Target, a DUF4440 domain-containing protein from Sphingobium: MMQDLETMLEQRGGERRAALIAQDRHALEDLLADDLIHVHASGAVQNKGEFLTYALEVMRFVDIAQHEAAVRPAGDNGAIVSGAVTTSLMRRATGEQLTSRTFATQVWRRESGGLWRQVAYHATRLP

Starting nanobody: QVQLVESGGGLVQPGRSLRLSCAASGYTVSNHENAWYRQAPGKQRELVASIDPDEWTYYADSVKGRFTISRDNGKNTVYLQMNSLKPEDTAVYYCNVNVGGYWGQGTQVTVSS

This is the structural model for those sequences.
């Protein structure tokens, strides 16, 4: 269970990154909890609907690199994933390309039916 | 319900400055992309400036170095500081949230001698 948890969350994290890049709303809706709190490096706080609008209508995720993620259980139904993330973005309105370097802490929760969903994402800016 | 109210427009001489304000209600300005667009008579509406939740800004080439977008989260208000105004800046300026989402009613800026 606990060792399988690390493998599962590494896979779910990869699925989230791929879904963002692919702009796959259905996959994102299954990966993200309905009570998601997403905190940007600026301190801006988005709920699930606001984050989906950001990810699917405002920005285009071009690439996302997760660096040396640590996975830690938080009880039977919770897990914390932390590590540096490099994100390549394009602003949809203009085509402007942007790069973000952050340290991110993610909280994942096992929900009914056994599916793990992200309930929190919290980023701080790295140089 | 979301409401955006622009103010600060007017008639000014070339070289002068204006500050436009967009007072928002029904959402938190820092959680969304906020933008200023403008539309001159007979032209299509164009993006002038934007600021996103990560505080990255964009400026159209025609205004870069002269205009500054900002926001005051305590007042839930987005601003456009317009310096060194030119006749070609004459337009109705619109505040917008979440590109193509909600729009204000617009404020007229006229730059003429």
């Amino acid at each position: 269970m606990m060792q399988d948890l690390e493998t599962m969350l590494e896979q779910r994290g990869g699925e989230r990154r791929a879904a963002l890049i692919a702009q796959d709303r259905h996959a994102l809706e299954d990966l993200l909890a309905d009570d998601l709190i997403h905190v940007h490096a600026s301190g801006a706080v988005q709920n699930k609907g606001e984050f989906l609008t950001y990810a699917l209508e405002v920005m285009r995720f071009v690439d996302i690199a997760q660096h040396e993620a640590a996975v830690r259980p938080a009880g039977d139904n919770g897990a914390i994933v932390s590590g540096a993330v490099t994100t390549s973005l394009m602003r949809r309105a203009t085509g402007e390309q942007l790069t973000s370097r952050t340290f991110a802490t993610q909280v994942w929760r096992r929900e009914s039916g056994g599916l793990w969903r992200q309930v929190a994402y919290h980023a701080t800016r790295l140089p | 319900q979301v409401q955006l109210v622009e103010s600060g427009g007017g008639l000014v001489q070339p070289g002068r400055s204006l500050r436009l304000s967009c007072a928002a209600s029904g959402y938190t300005v820092s959680n969304h992309e906020n933008a200023w667009y403008r539309q001159a008579p007979g032209k299509q509406r164009e993006l002038v400036a934007s600021i996103d939740p990560d505080e990255w800004t964009y400026y159209a080439d025609s205004v870069k170095g002269r205009f500054t977008i900002s926001r005051d989260n305590g007042k839930n208000t987005v601003y456009l500081q317009m310096n060194s105004l030119k006749p070609e800046d004459t337009a109705v300026y619109y505040c917008n949230v979440n590109v193509g989402g909600y729009w204000g009613q617009g404020t007229q800026v006229t730059v003429s001698s």

The site spanned target strands bearing His40 and Arg91, nearby loops, and helical residues from Glu50 to Val58. The nanobody engaged it through CDR1 (positions 31–33) and CDR2 (around 50–58). Numbering is sequential along each chain, not by an antibody scheme. All structures and binding changes here were computed, not observed experimentally.

## Design 1: S50V/D54W

The predicted verdict on S50V/D54W was an impaired binder. In the parent sequence (the best so far), Ser50 grazed target Arg91, while Asp54 hydrogen-bonded to target His40, Tyr54 and the Ala41 backbone. The variant could not be placed reliably, so its contacts were unknown.

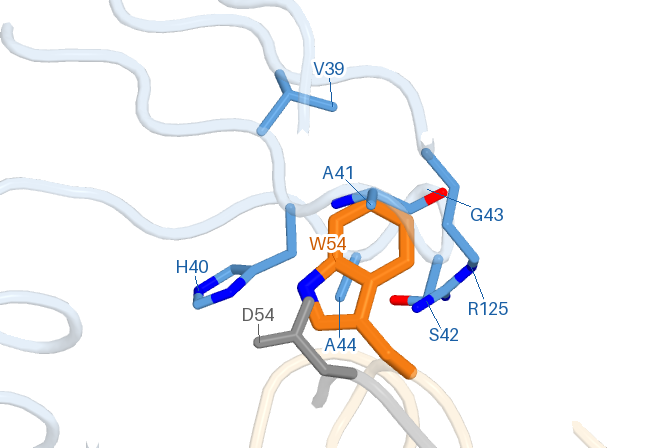
D54W overlaid on the parent's pose near target His40, Ala41 and Arg125, with the old side chain gray, the new orange and target residues blue. Throughout, dashed lines are the polar contacts of just the one model drawn; the discussion ignores those that don't recur across predictions.

## Design 2: Y58I

For Y58I, predicted affinity fell. Binder Tyr58 had rested against target Arg91 and Thr94. Isoleucine may have substituted poorly for the flat, polar-tipped ring, but no dependable pose emerged to show this.

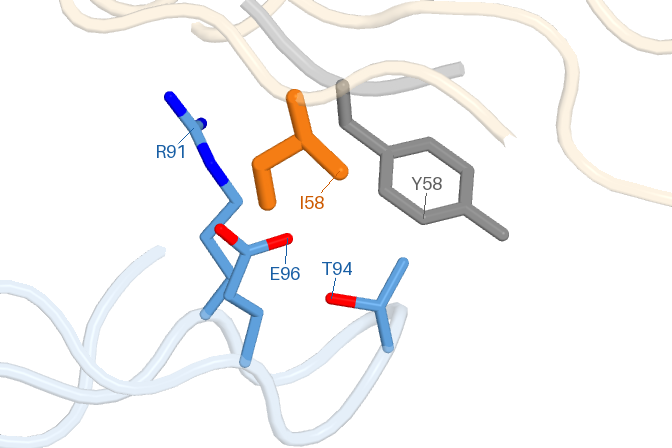
Y58I beside target Arg91, Thr94 and Glu96.

## Design 3: S50T/E55I

S50T/E55I weakened the modelled interaction. Binder Ser50 had brushed target Arg91, and binder Glu55 had lain against target Ser42. With the variant's placement uncertain, contacts could not explain the loss.

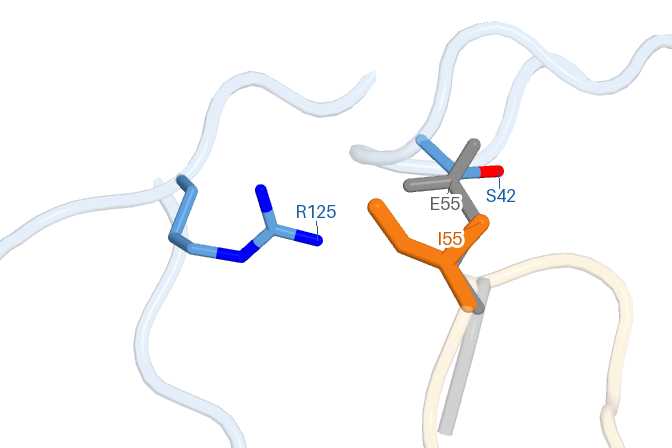
E55I beside target Ser42 and Arg125.

## Design 4: S50I

The S50I variant was predicted to bind far more strongly and became the parent sequence. Where serine had hardly reached target Arg91, isoleucine packed against it, and binder Asp52 gained a salt bridge to the same arginine. The larger nonpolar side chain plausibly held Arg91 in position for that pairing.

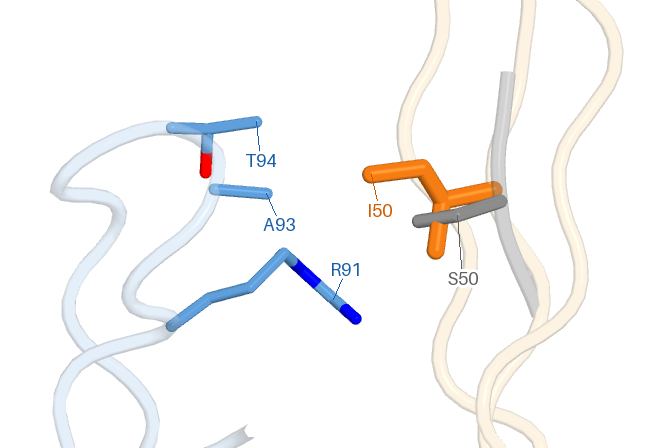
S50I beside target Arg91, Ala93 and Thr94.

## Design 5: H32D/T57D

H32D/T57D was computed to be a greatly impaired binder. Position 32 lost its light touch on target Glu50, while position 57 still only skimmed target Arg91 and Glu96. Binder Asp54 lost its hydrogen bond to target Tyr54, although contacts appeared with target Val45, Arg91 and Arg125. Placing acids near target glutamates may have caused repulsion.

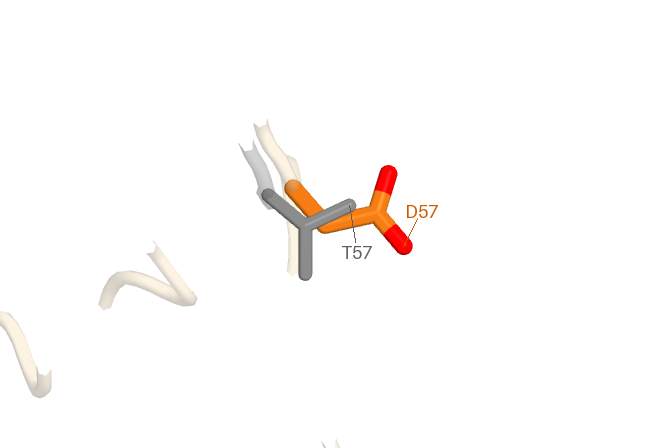
T57D, with no target residue close enough to draw.

## Design 6: D54I

With D54I, expected affinity dropped sharply. Isoleucine lay against target His40 but could not make aspartate's hydrogen bonds to target His40 and Tyr54, suggesting that this spot needed a polar partner.

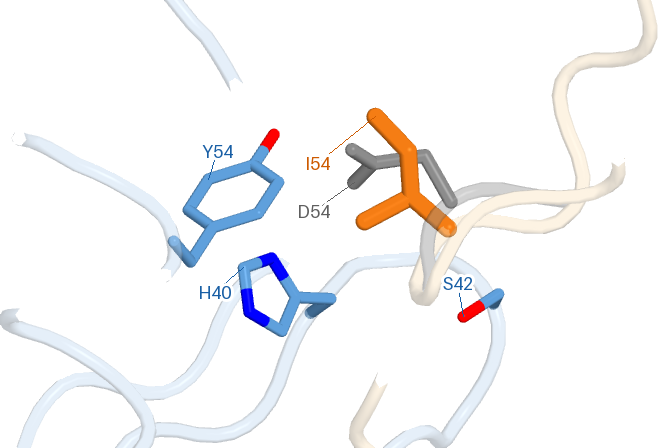
D54I beside target His40, Ser42 and Tyr54.

## Design 7: E33D

E33D greatly weakened the predicted interaction. Like glutamate, aspartate touched target Val58 and formed a salt bridge with target Arg91. The contacts therefore did not explain the loss, though the shorter side chain may have strained the pairing.

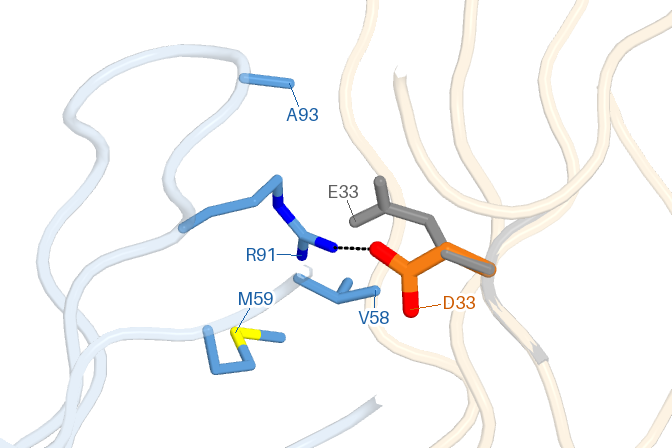
E33D beside target Val58, Met59, Arg91 and Ala93.

## Design 8: N31Y/Y58P

N31Y/Y58P bound far less strongly in the model, with no trustworthy pose. Binder Asn31 had hydrogen-bonded to target Val45, Gln46 and Glu50, and binder Tyr58 had leaned on target Thr94. Crowding by the new tyrosine or backbone distortion by proline could each have contributed.

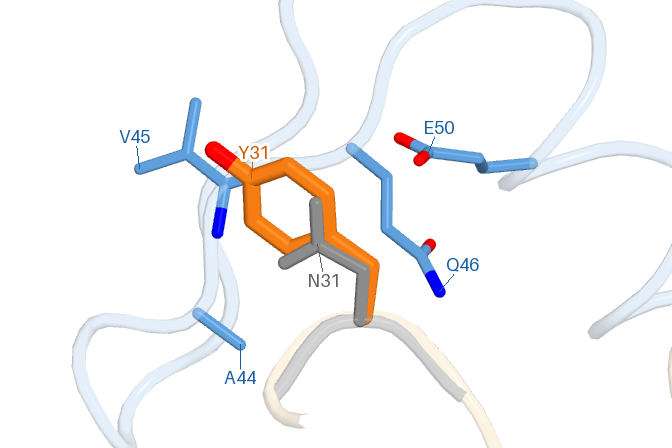
N31Y overlaid on the parent's pose near target Val45, Gln46 and Glu50.

## Design 9: E55T

The prediction for E55T was a roughly equivalent binder, and the mutation was not kept. Glutamate's packing against target Ser42 dwindled to a light touch with threonine, so that contact seemed to matter little.

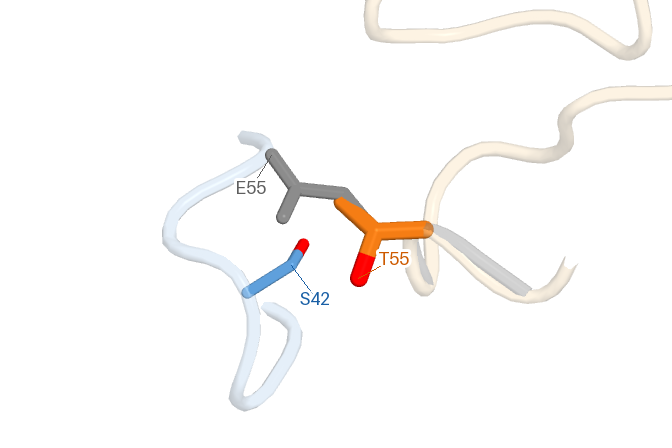
E55T beside target Ser42.

## Design 10: D54V

For D54V, computed affinity fell steeply. Valine packed against target His40 and its backbone hydrogen-bonded to target Arg125, but this apparently could not replace aspartate's bonds to target His40 and Tyr54.

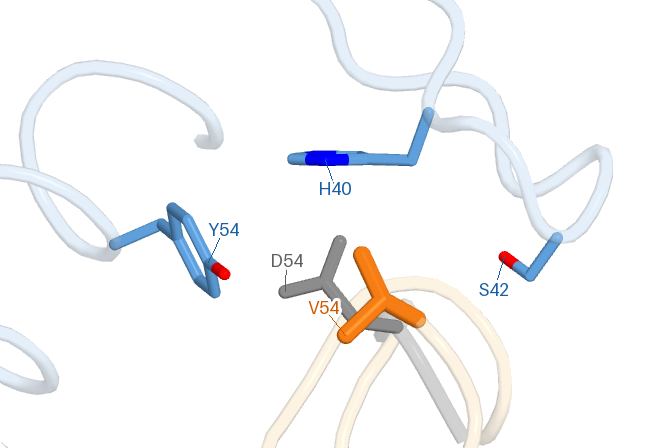
D54V beside target His40, Ser42 and Tyr54.

## Design 11: N31S

N31S strengthened the predicted interaction and joined S50I in the parent sequence. Serine kept the hydrogen bond to the target's Val45 backbone and the one from its own backbone to target Gln46. It gave up asparagine's packing against target Gln46 and Glu50, and the bond to Glu50. Those losses did not account for the gain; perhaps the smaller residue fitted with less strain.

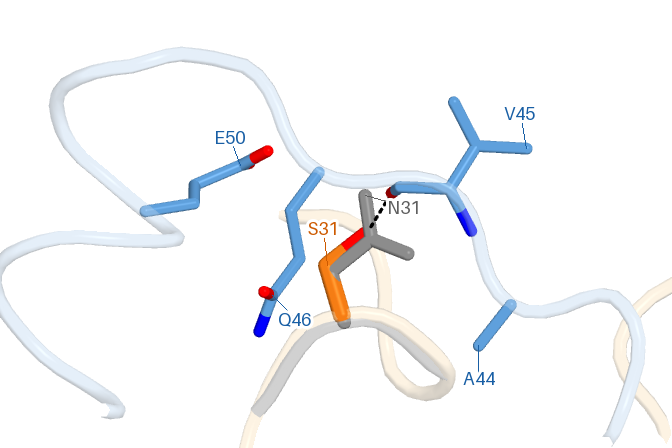
N31S beside target Ala44, Val45, Gln46 and Glu50.

## Design 12: E33Y/P53Q

E33Y/P53Q was expected to bind far less strongly than the parent sequence and could not be positioned with confidence. It removed both the acid that paired with target Arg91 and the rigid proline ring that sat against target His40 and Tyr54. Their separate costs were unresolved.

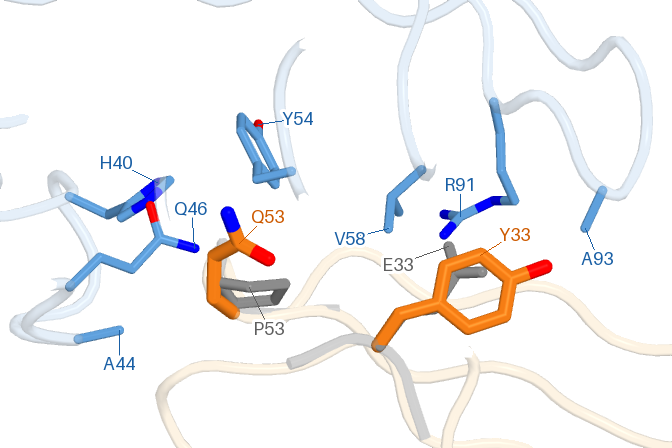
E33Y/P53Q overlaid on the parent's pose near target His40, Tyr54, Val58 and Arg91.

## Design 13: I50S/E55D

I50S/E55D gave a much poorer predicted binder. Returning to serine loosened the contact with target Arg91, and binder Asp52 lost its salt bridge there. Binder Asp55 also made less contact with target Ser42 than glutamate had. Given Design 4, the reversion was probably the main cause.

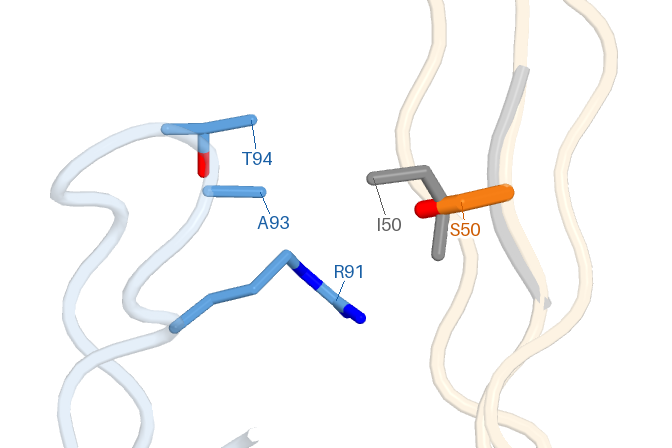
I50S beside target Arg91, Ala93 and Thr94.

## Design 14: D54Y

With D54Y, modelled affinity declined. Tyrosine traded the hydrogen bonds to target His40 and Tyr54 for packing against target Ala41, Ser100 and Arg125, while binder Trp56 gained contact with target Thr99. The added surface may have partly offset the lost polar bonds.

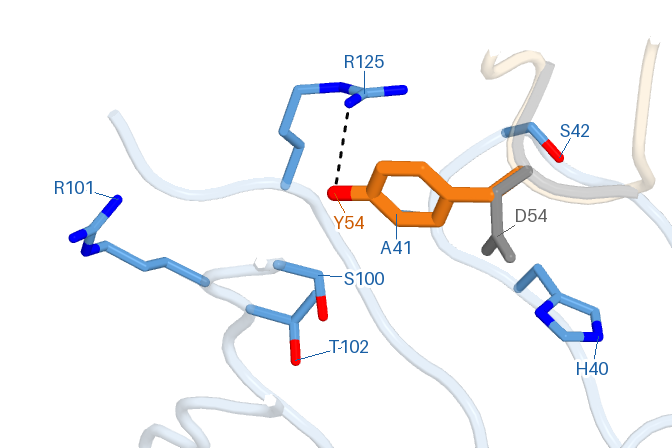
D54Y beside target His40, Ala41, Ser100 and Arg125.

## Design 15: D54E/V99R

D54E/V99R strengthened the computed interaction, and both mutations entered the parent sequence. Binder Glu54 lost the bond to target Tyr54 but kept the bond and packing with target His40, and its longer side chain formed a salt bridge with target Arg125. In CDR3, Val99 had touched only target Ala93; arginine added packing against target Arg92 and a hydrogen bond to the target's Glu57 backbone. Neither mutation was tested alone, so the gain belonged to the pair.

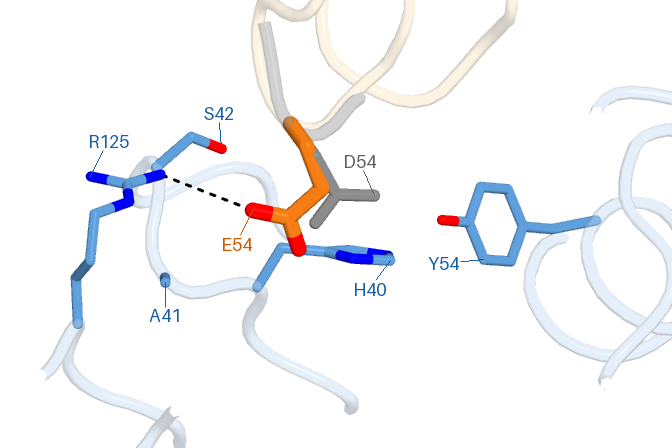
D54E beside target His40, Tyr54 and Arg125.

## Design 16: S31A/Y58T

S31A/Y58T was predicted to bind about as strongly as the parent sequence and was not adopted. Alanine retained serine's backbone bond to target Gln46 and added contact with target Glu50. Threonine exchanged tyrosine's packing against target Thr94 for hydrogen bonds to target Arg91 and Glu96, and binder Glu54 gained a bond to the target's Ala41 backbone. The mutations may have been neutral or cancelled out.

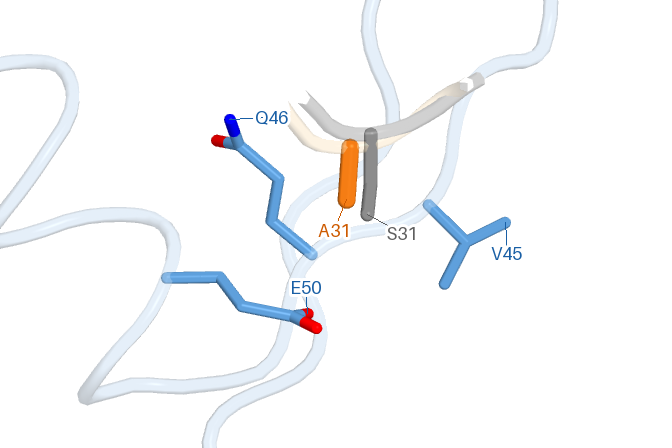
S31A beside target Val45, Gln46 and Glu50.

## Design 17: Y58W

The computed verdict on Y58W was a comparable binder, so tyrosine stayed. The larger ring kept the contact with target Thr94 and extended to target Glu96, without evident benefit.

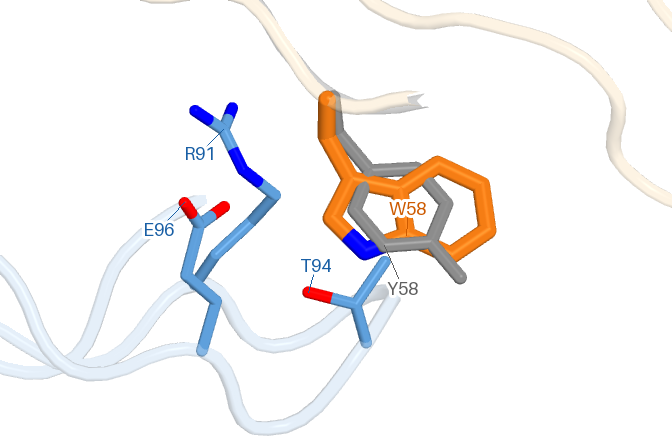
Y58W beside target Arg91, Thr94 and Glu96.

## Design 18: E33D

For E33D on the updated parent sequence, predicted affinity again fell sharply. Contacts with target Val58 and Arg91 persisted, and binder Glu54 even gained a bond to the target's Ala41 backbone, leaving the loss unexplained by contacts alone.

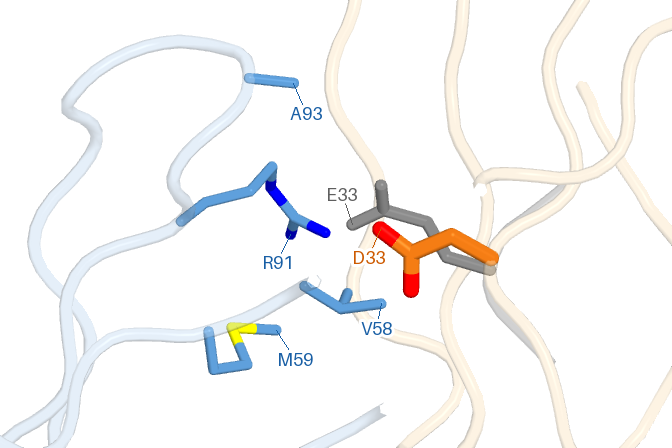
E33D beside target Val58, Met59, Arg91 and Ala93.

## Design 19: E33F

E33F severely weakened the modelled interaction and left no reliable pose. Glutamate had touched target Val58 and paired with target Arg91; a bulky, uncharged ring presumably could not fill that role.

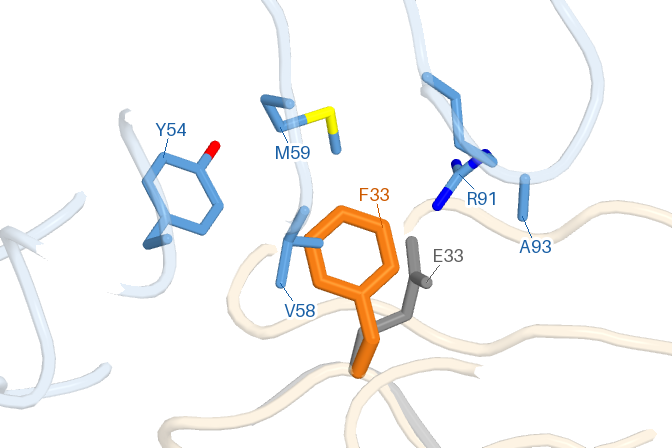
E33F overlaid on the parent's pose near target Tyr54, Val58 and Arg91.

## The resulting sequence and the target's preferences

The best design, N31S/S50I/D54E/V99R, had a confidently modelled interface and was predicted to bind far more strongly than the starting nanobody.

Final sequence: QVQLVESGGGLVQPGRSLRLSCAASGYTVSSHENAWYRQAPGKQRELVAIIDPEEWTYYADSVKGRFTISRDNGKNTVYLQMNSLKPEDTAVYYCNVNRGGYWGQGTQVTVSS

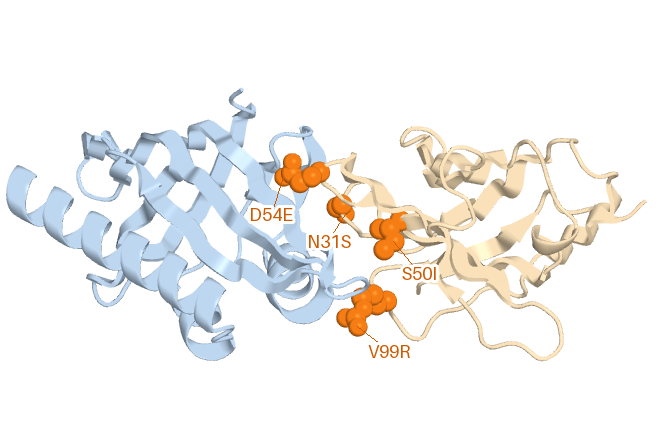
The final complex, with the target pale blue, the binder pale orange and the mutated side chains as orange spheres.

The predictions favored surrounding target Arg91 with nonpolar packing from binder Ile50 and salt bridges from binder Glu33 and Asp52. At target His40, they favored an acid at binder position 54, with glutamate also reaching target Arg125. The best design also set binder Pro53 against target His40 and Tyr54, binder Trp56 against target Leu89 and Leu98, and binder Arg99 against the target's Arg92–Ala93 loop, though none of these positions was varied alone.

Elsewhere on the binder, the predictions preferred serine to asparagine at 31 and tolerated threonine at 55. Position 58 accepted tryptophan, or threonine alongside S31A. They argued against shortening Glu33 or making it aromatic, returning to serine at 50, placing aliphatic or aromatic residues at 54, using isoleucine at 58, and adding acids at 32 and 57 together.